The binder covered a largely helical surface of the group-specific protein from Bacilli. Target residues L90, F109, F112, F113, C116 and W120 formed a hydrophobic patch, bordered by a loop running from G93 to Y104 and by the charged E110, K117 and R119. All structures and binding outcomes described here were computed, not observed.

Target sequence: MCFSSEEHKHNFQRLLDARGINKIGQSPDYETVLYITAYPEIYKCFDWNIFETEYSPLSALIYHEDKKQGVNPAALTGSTLPIVKAGQSLFNGYKVDLSELPLYNEELFEVFFQACKLRWKKNL

Starting binder: HHISKSKLLKLADLAMKYAPNNPDPAKKETVKLLYEMSQDPNLTDKQINQLAEVFVIILEQFFVSEEDKKFAEEVKKELEEIKAAAAQ

This is the structural model for those sequences.
């Protein structure tokens, strides 16, 4: 399994543990959005001591659930917001315009491809 | 090294052919997005191989014709050879 950095990997393990996911393939839709949420530039949009959800954390960034504590959508950039939207699309079919995706950003592209592999992985 | 772009585009066409048979709206939307990405003339060699790998995984989950299955398996073998060569 490919990660952009050791920090990305560490964040993912923390998010999996918090969700009670202890084996990859247990919940491919949730694993996929947690993998994207774990990307450091996205992970930093949350205060994990305060923010809690049983749903996709990416939803809180997209829908500006600013009433929800511990989430800061303003920390997203022109390159990270499209990947957040792409992750939500993998989760539930949220529509994404291809023109928004930063196809020239190789690191984010690799994160997206690994997320696709997680989403299509057979249940274990 | 990478698989030919024409093989990537054929995989993308096949994924779009079989995607309407999948009841999951997230998976159908993802196939559309991946199809559009495959049309980009500026994909790197690595991105071509990554997209091809994802399309092969997708097609393995569909009930495809024997001809389409054979094509997907041929591309899968080529991708495995590329990965093996890169690991040396």

The binder faced this surface with its second and third helices. Each variant was made from, and compared with, the working design, meaning the best one up to that point.

## Variant 1

The E36Q variant was predicted to bring no real gain or loss and was not kept. Glutamate and glutamine at this helix 2 position both lay against target L98, suggesting that the contact did not need a negative charge.

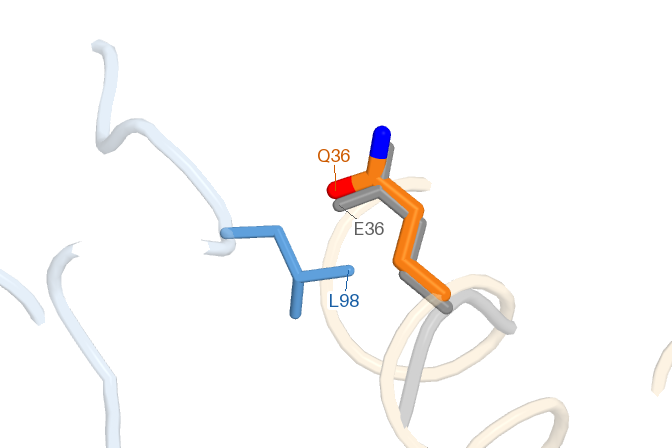
E36Q beside target L98, with the old side chain in gray, the new one in orange and the target in blue. The close-ups each come from a single predicted structure, whose polar contacts are dashed; a bond that most other predictions lack is treated as absent in the text.

## Variant 2

Following A26L/K27I/E29Y, the modelled complex was far less stable. In the working design, these helix 2 residues met target N92 (A26), W120 (K27), and G93 and K95 (E29). The variant could not be placed reliably on the target, so its new contacts were unknown.

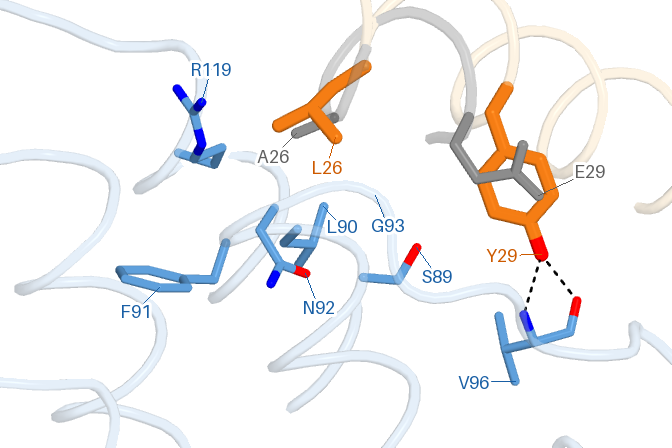
A26L and E29Y near target N92, G93 and V96.

## Variant 3

L34Q/E36R/I58D was predicted to make binding much looser, and no dependable complex emerged. Binder L34 had grazed target F112, F113 and C116, while E36 touched L98 and I58 touched W120. Polar or charged groups at 34 and 58 plausibly suited the hydrophobic patch poorly, although neither was tested alone.

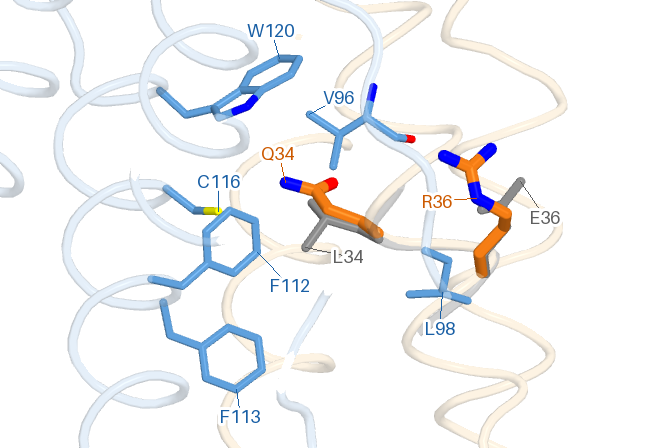
L34Q and E36R, laid onto the earlier design's pose, near target L98, F112 and F113.

## Variant 4

Against the working design, N22I/K27M/L34K was expected to bind far more weakly, and its position on the target was unresolved. Binder K27 had rested on target W120, which loop residue N22 only brushed. Removing the like-charge pairing of K27 with target R119 might have helped, but a lysine at 34 risked burying a charge.

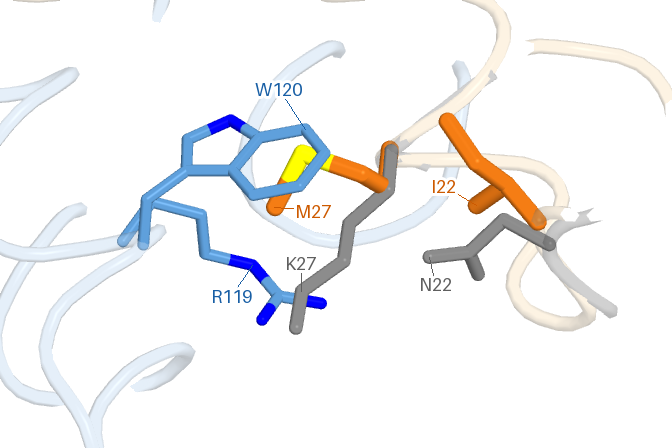
K27M and N22I, laid onto the earlier design's pose, near target R119 and W120.

## Variant 5

Carrying T30W, the binder formed a weaker predicted interaction. The helix 2 threonine had touched target L90, whereas tryptophan also reached A86, V96, F112 and W120 and hydrogen-bonded to S89. However, binder E29, L33 and M37 lost contact with target G93, L101 and F109, respectively, suggesting that the large ring displaced its own helix.

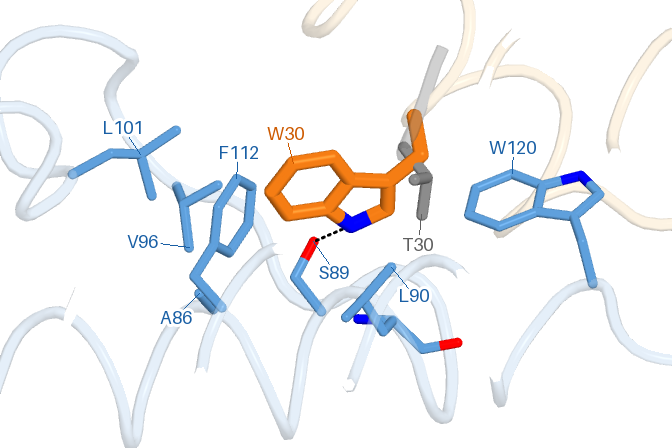
T30W among target S89, L90, F112 and W120.

## Variant 6

With E66D in place, computed binding stayed about level, and the change was not adopted. Neither acidic side chain at this helix 4 position made lasting contact with the target.

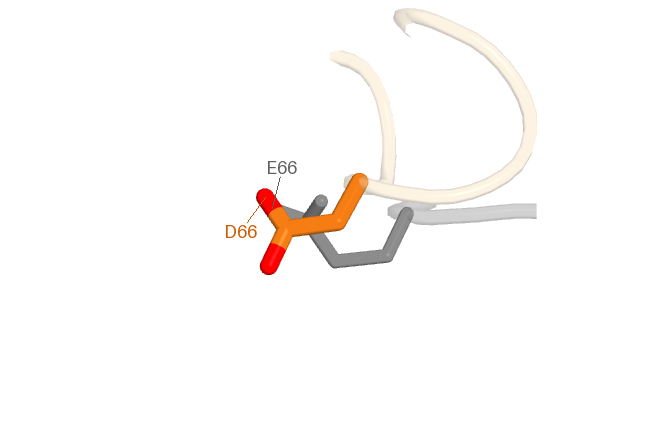
E66D, with no target residue close enough to be drawn.

## Variant 7

The D24N variant was dropped because it was predicted to bind worse. The loop aspartate had formed a salt bridge with target R119, which the neutral asparagine scarcely reached. Binder M37 also lost contact with target L103. Since the side chains are similar in size, the missing charge was the likely cause.

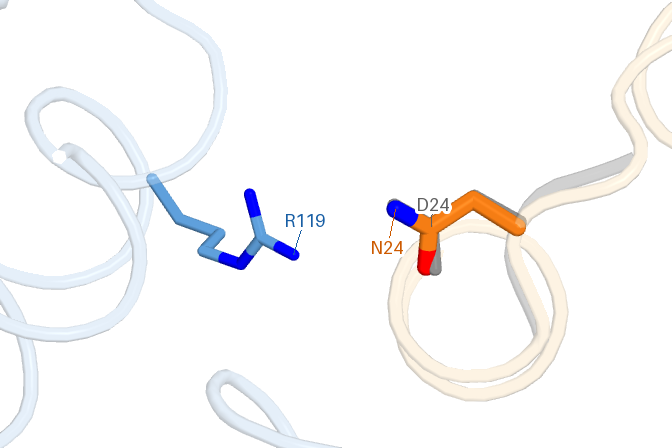
D24N beside target R119.

## Variant 8

Following V54L, the modelled complex was more stable, and this became the working design. The helix 3 valine had contacted target C116 and K117, while leucine contacted C116 and F113, probably filling the hydrophobic patch better. Binder Q50 gained a hydrogen bond to target E110 and T30 reached W120, although L51 lost F113.

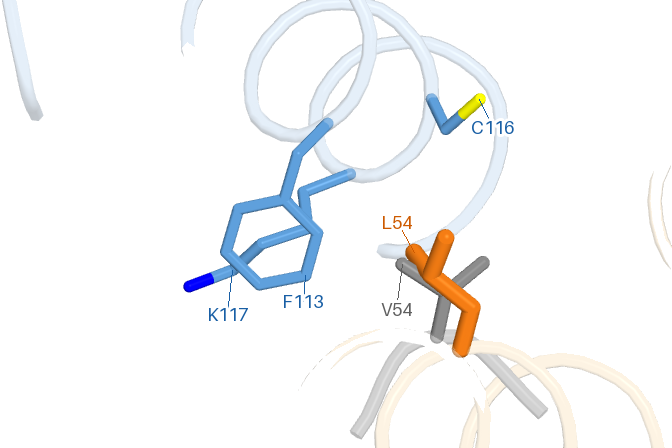
V54L near target F113, C116 and K117.

## Variant 9

N21E left the binder predicted to hold the target about as tightly as before, and it was set aside. This helix 1 position had no persistent target contact with either residue.

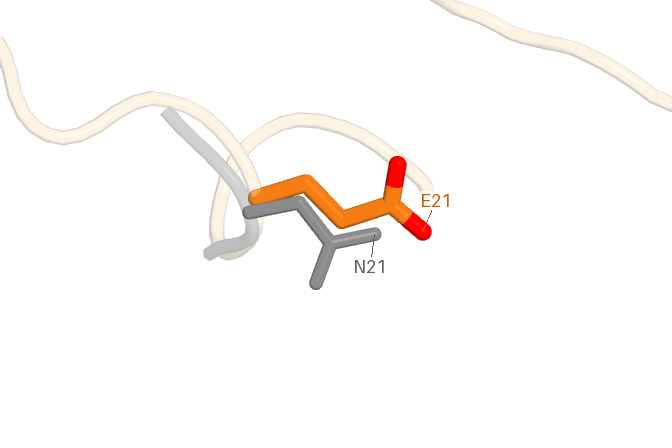
N21E, with no target residue within drawing range.

## Variant 10

Relative to the working design, D24L/A26I/E53F was expected to bind far more weakly. The salt bridges from binder D24 to target R119 and from E53 to K117 disappeared. I26 met target W120 instead of N92, F53 reached L124, and binder K27 and V31 came away from W120. The new contacts, including a salt bridge from binder E60 to target K122, apparently did not compensate.

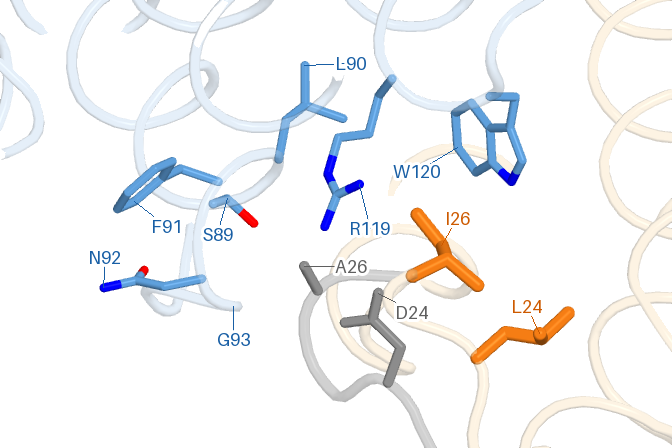
A26I and D24L near target N92, R119 and W120.

## Variant 11

Carrying L33Y/L54V/I57Y, the binder made a much weaker computed interaction. Binder L33 had touched target L101, and tyrosine added hydrogen bonds to S89 and the V96 backbone. Y57 kept contact with target W120, but V54 lost C116, and the hydrogen bonds from binder Q50 and Q61 were gone. Reversing the favorable V54L change probably contributed.

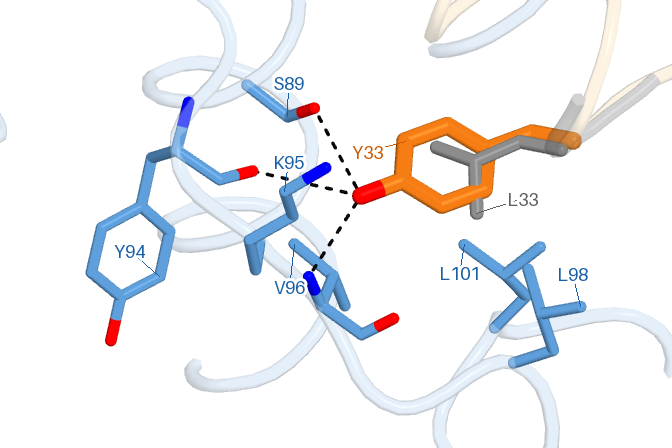
L33Y among target S89, V96, L98 and L101.

## Variant 12

With D24W/N42L/K46Y in place, predicted binding fell sharply. W24 lost the link to target R119, and loop position 42 remained out of contact. In helix 3, Y46 offered a hydrogen bond and packing to target E110 where lysine had formed salt bridges with E106 and E110. Lost charge pairing was a plausible explanation.

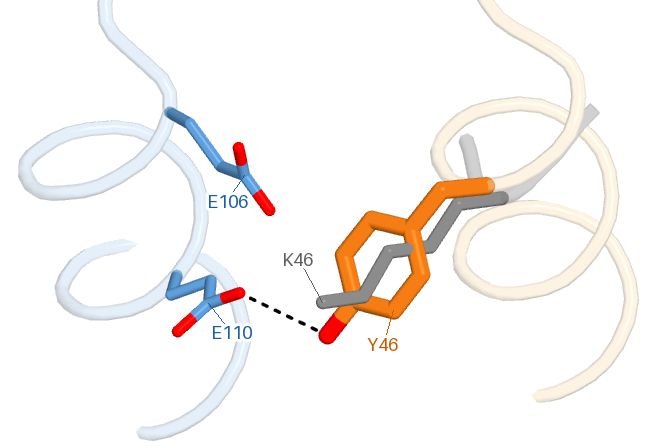
K46Y beside target E106 and E110.

## Variant 13

The E29D variant was predicted to bind worse and was discarded. Aspartate preserved the salt bridge with target K95 but lost the glutamate's packing against G93 and K95. Side-chain length therefore seemed to matter even when the charge was retained.

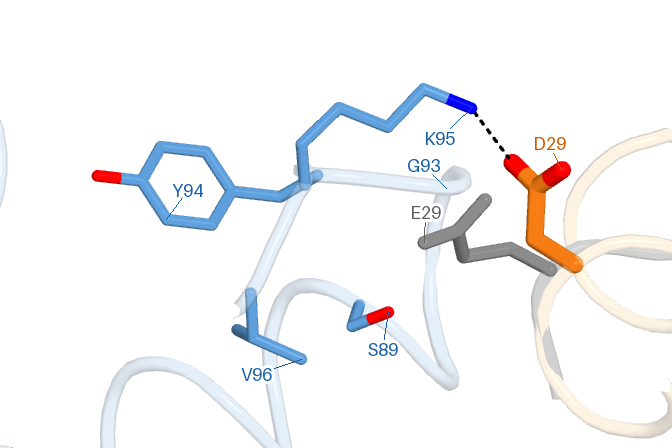
E29D beside target G93 and K95.

## Variant 14

Following A26V, the modelled complex was far less stable. Valine kept the alanine's contact with target N92 and added L90, but binder T30 lost L90, and Q61 lost its hydrogen bond to the W120 backbone. The site appeared to have little spare room, consistent with the poor predictions for the variants containing A26L and A26I.

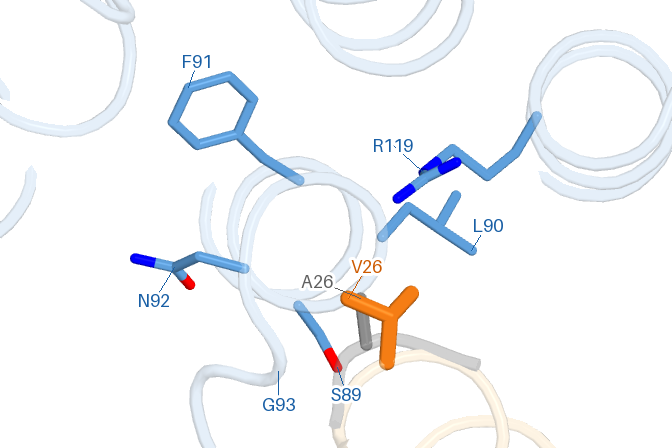
A26V near target L90 and N92.

## Variant 15

Q50R/L54K/Q61F was predicted to loosen binding greatly, leaving no trustworthy binding geometry. Binder Q50 had hydrogen-bonded to target E110, L54 had rested on F113 and C116, and Q61 had bonded to the W120 backbone. Lysine would bring charge into the hydrophobic patch, and phenylalanine has no side-chain hydrogen-bond donor, but these effects could not be separated.

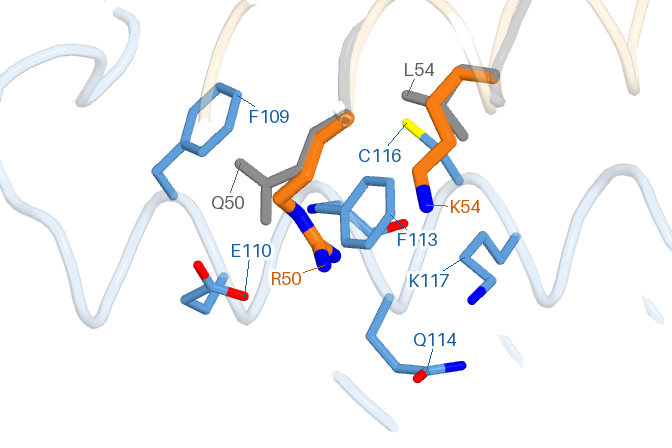
Q50R and L54K, laid onto the earlier design's pose, near target E110, F113 and C116.

## Variant 16

Compared with the working design, P25K/E36K/Q50R was expected to bind more tightly, and all three changes were carried forward. K25 settled against target G93, which proline had only skimmed, and K36 kept the contact with L98. R50 retained packing on target F109 and F113 while turning the hydrogen bond with E110 into a salt bridge. That pairing may have helped, although no change was isolated. The result also suggested that Q50R was not the main liability in variant 15.

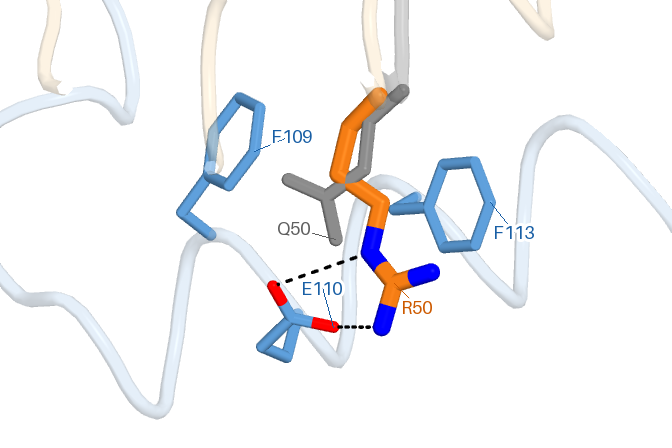
Q50R beside target F109, E110 and F113.

## Variant 17

Carrying I58L, the binder formed a stronger predicted interaction, and the change was kept. Both side chains at this helix 3 position lay against target W120. Elsewhere, binder E29 exchanged its salt bridge with target K95 for packing and a hydrogen bond to the V96 backbone, K27 moved away from R119, and V31 lost W120. The direct contact did not explain the gain, which may have reflected a shift in the binder's seating.

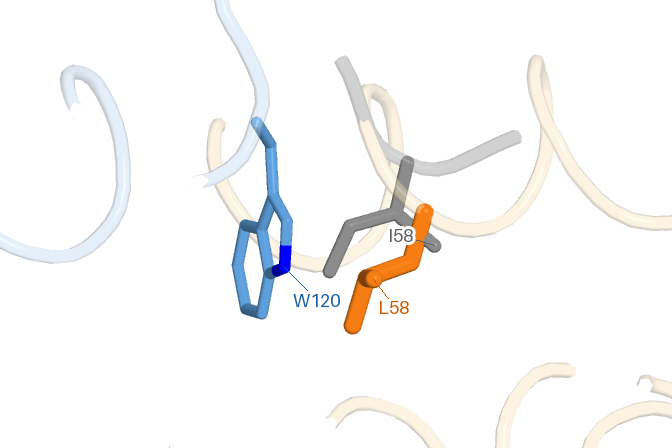
I58L beside target W120.

## Final design and target preferences

The best design overall carried P25K/E36K/Q50R/V54L/I58L. It was predicted to bind far better than the starting binder, with a confidently modelled interface.

Final binder: HHISKSKLLKLADLAMKYAPNNPDKAKKETVKLLYKMSQDPNLTDKQINRLAELFVILLEQFFVSEEDKKFAEEVKKELEEIKAAAAQ

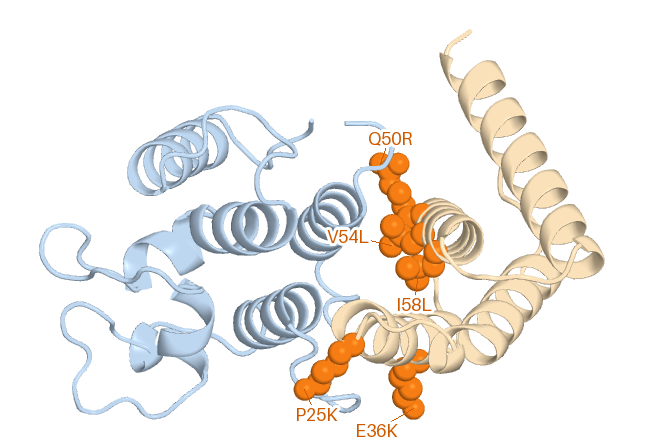
The final complex, with the target pale blue, the binder pale orange and side chains that differ from the start as orange spheres.

The predictions favored medium-sized hydrophobic side chains over the target's central patch. Binder L33, L34, M37, L51, L54, I57 and L58 covered the surface from F109 to W120 and the adjoining loop, with leucine preferred to valine at 54 and to isoleucine at 58. Alanine at 26 and threonine at 30 fared better than bulkier replacements that made more contacts of their own.

Around the patch, the predictions favored complementary charges, with binder K46 and R50 facing target E110, E53 facing K117 and E60 facing K122. Glutamate was preferred to aspartate at 29, and Q47 and Q61 bonded to the target backbone at L103 and W120. Aspartate was preferred to asparagine at 24, although its salt bridge with target R119 was not among the final contacts.

The changes to avoid were enlarging binder positions 26 and 30 and shortening 29. On less direct evidence from combined changes, the predictions also disfavored polar or charged residues at 34, 54 and 58, and hydrophobic replacements for the salt-bridging residues at the rim.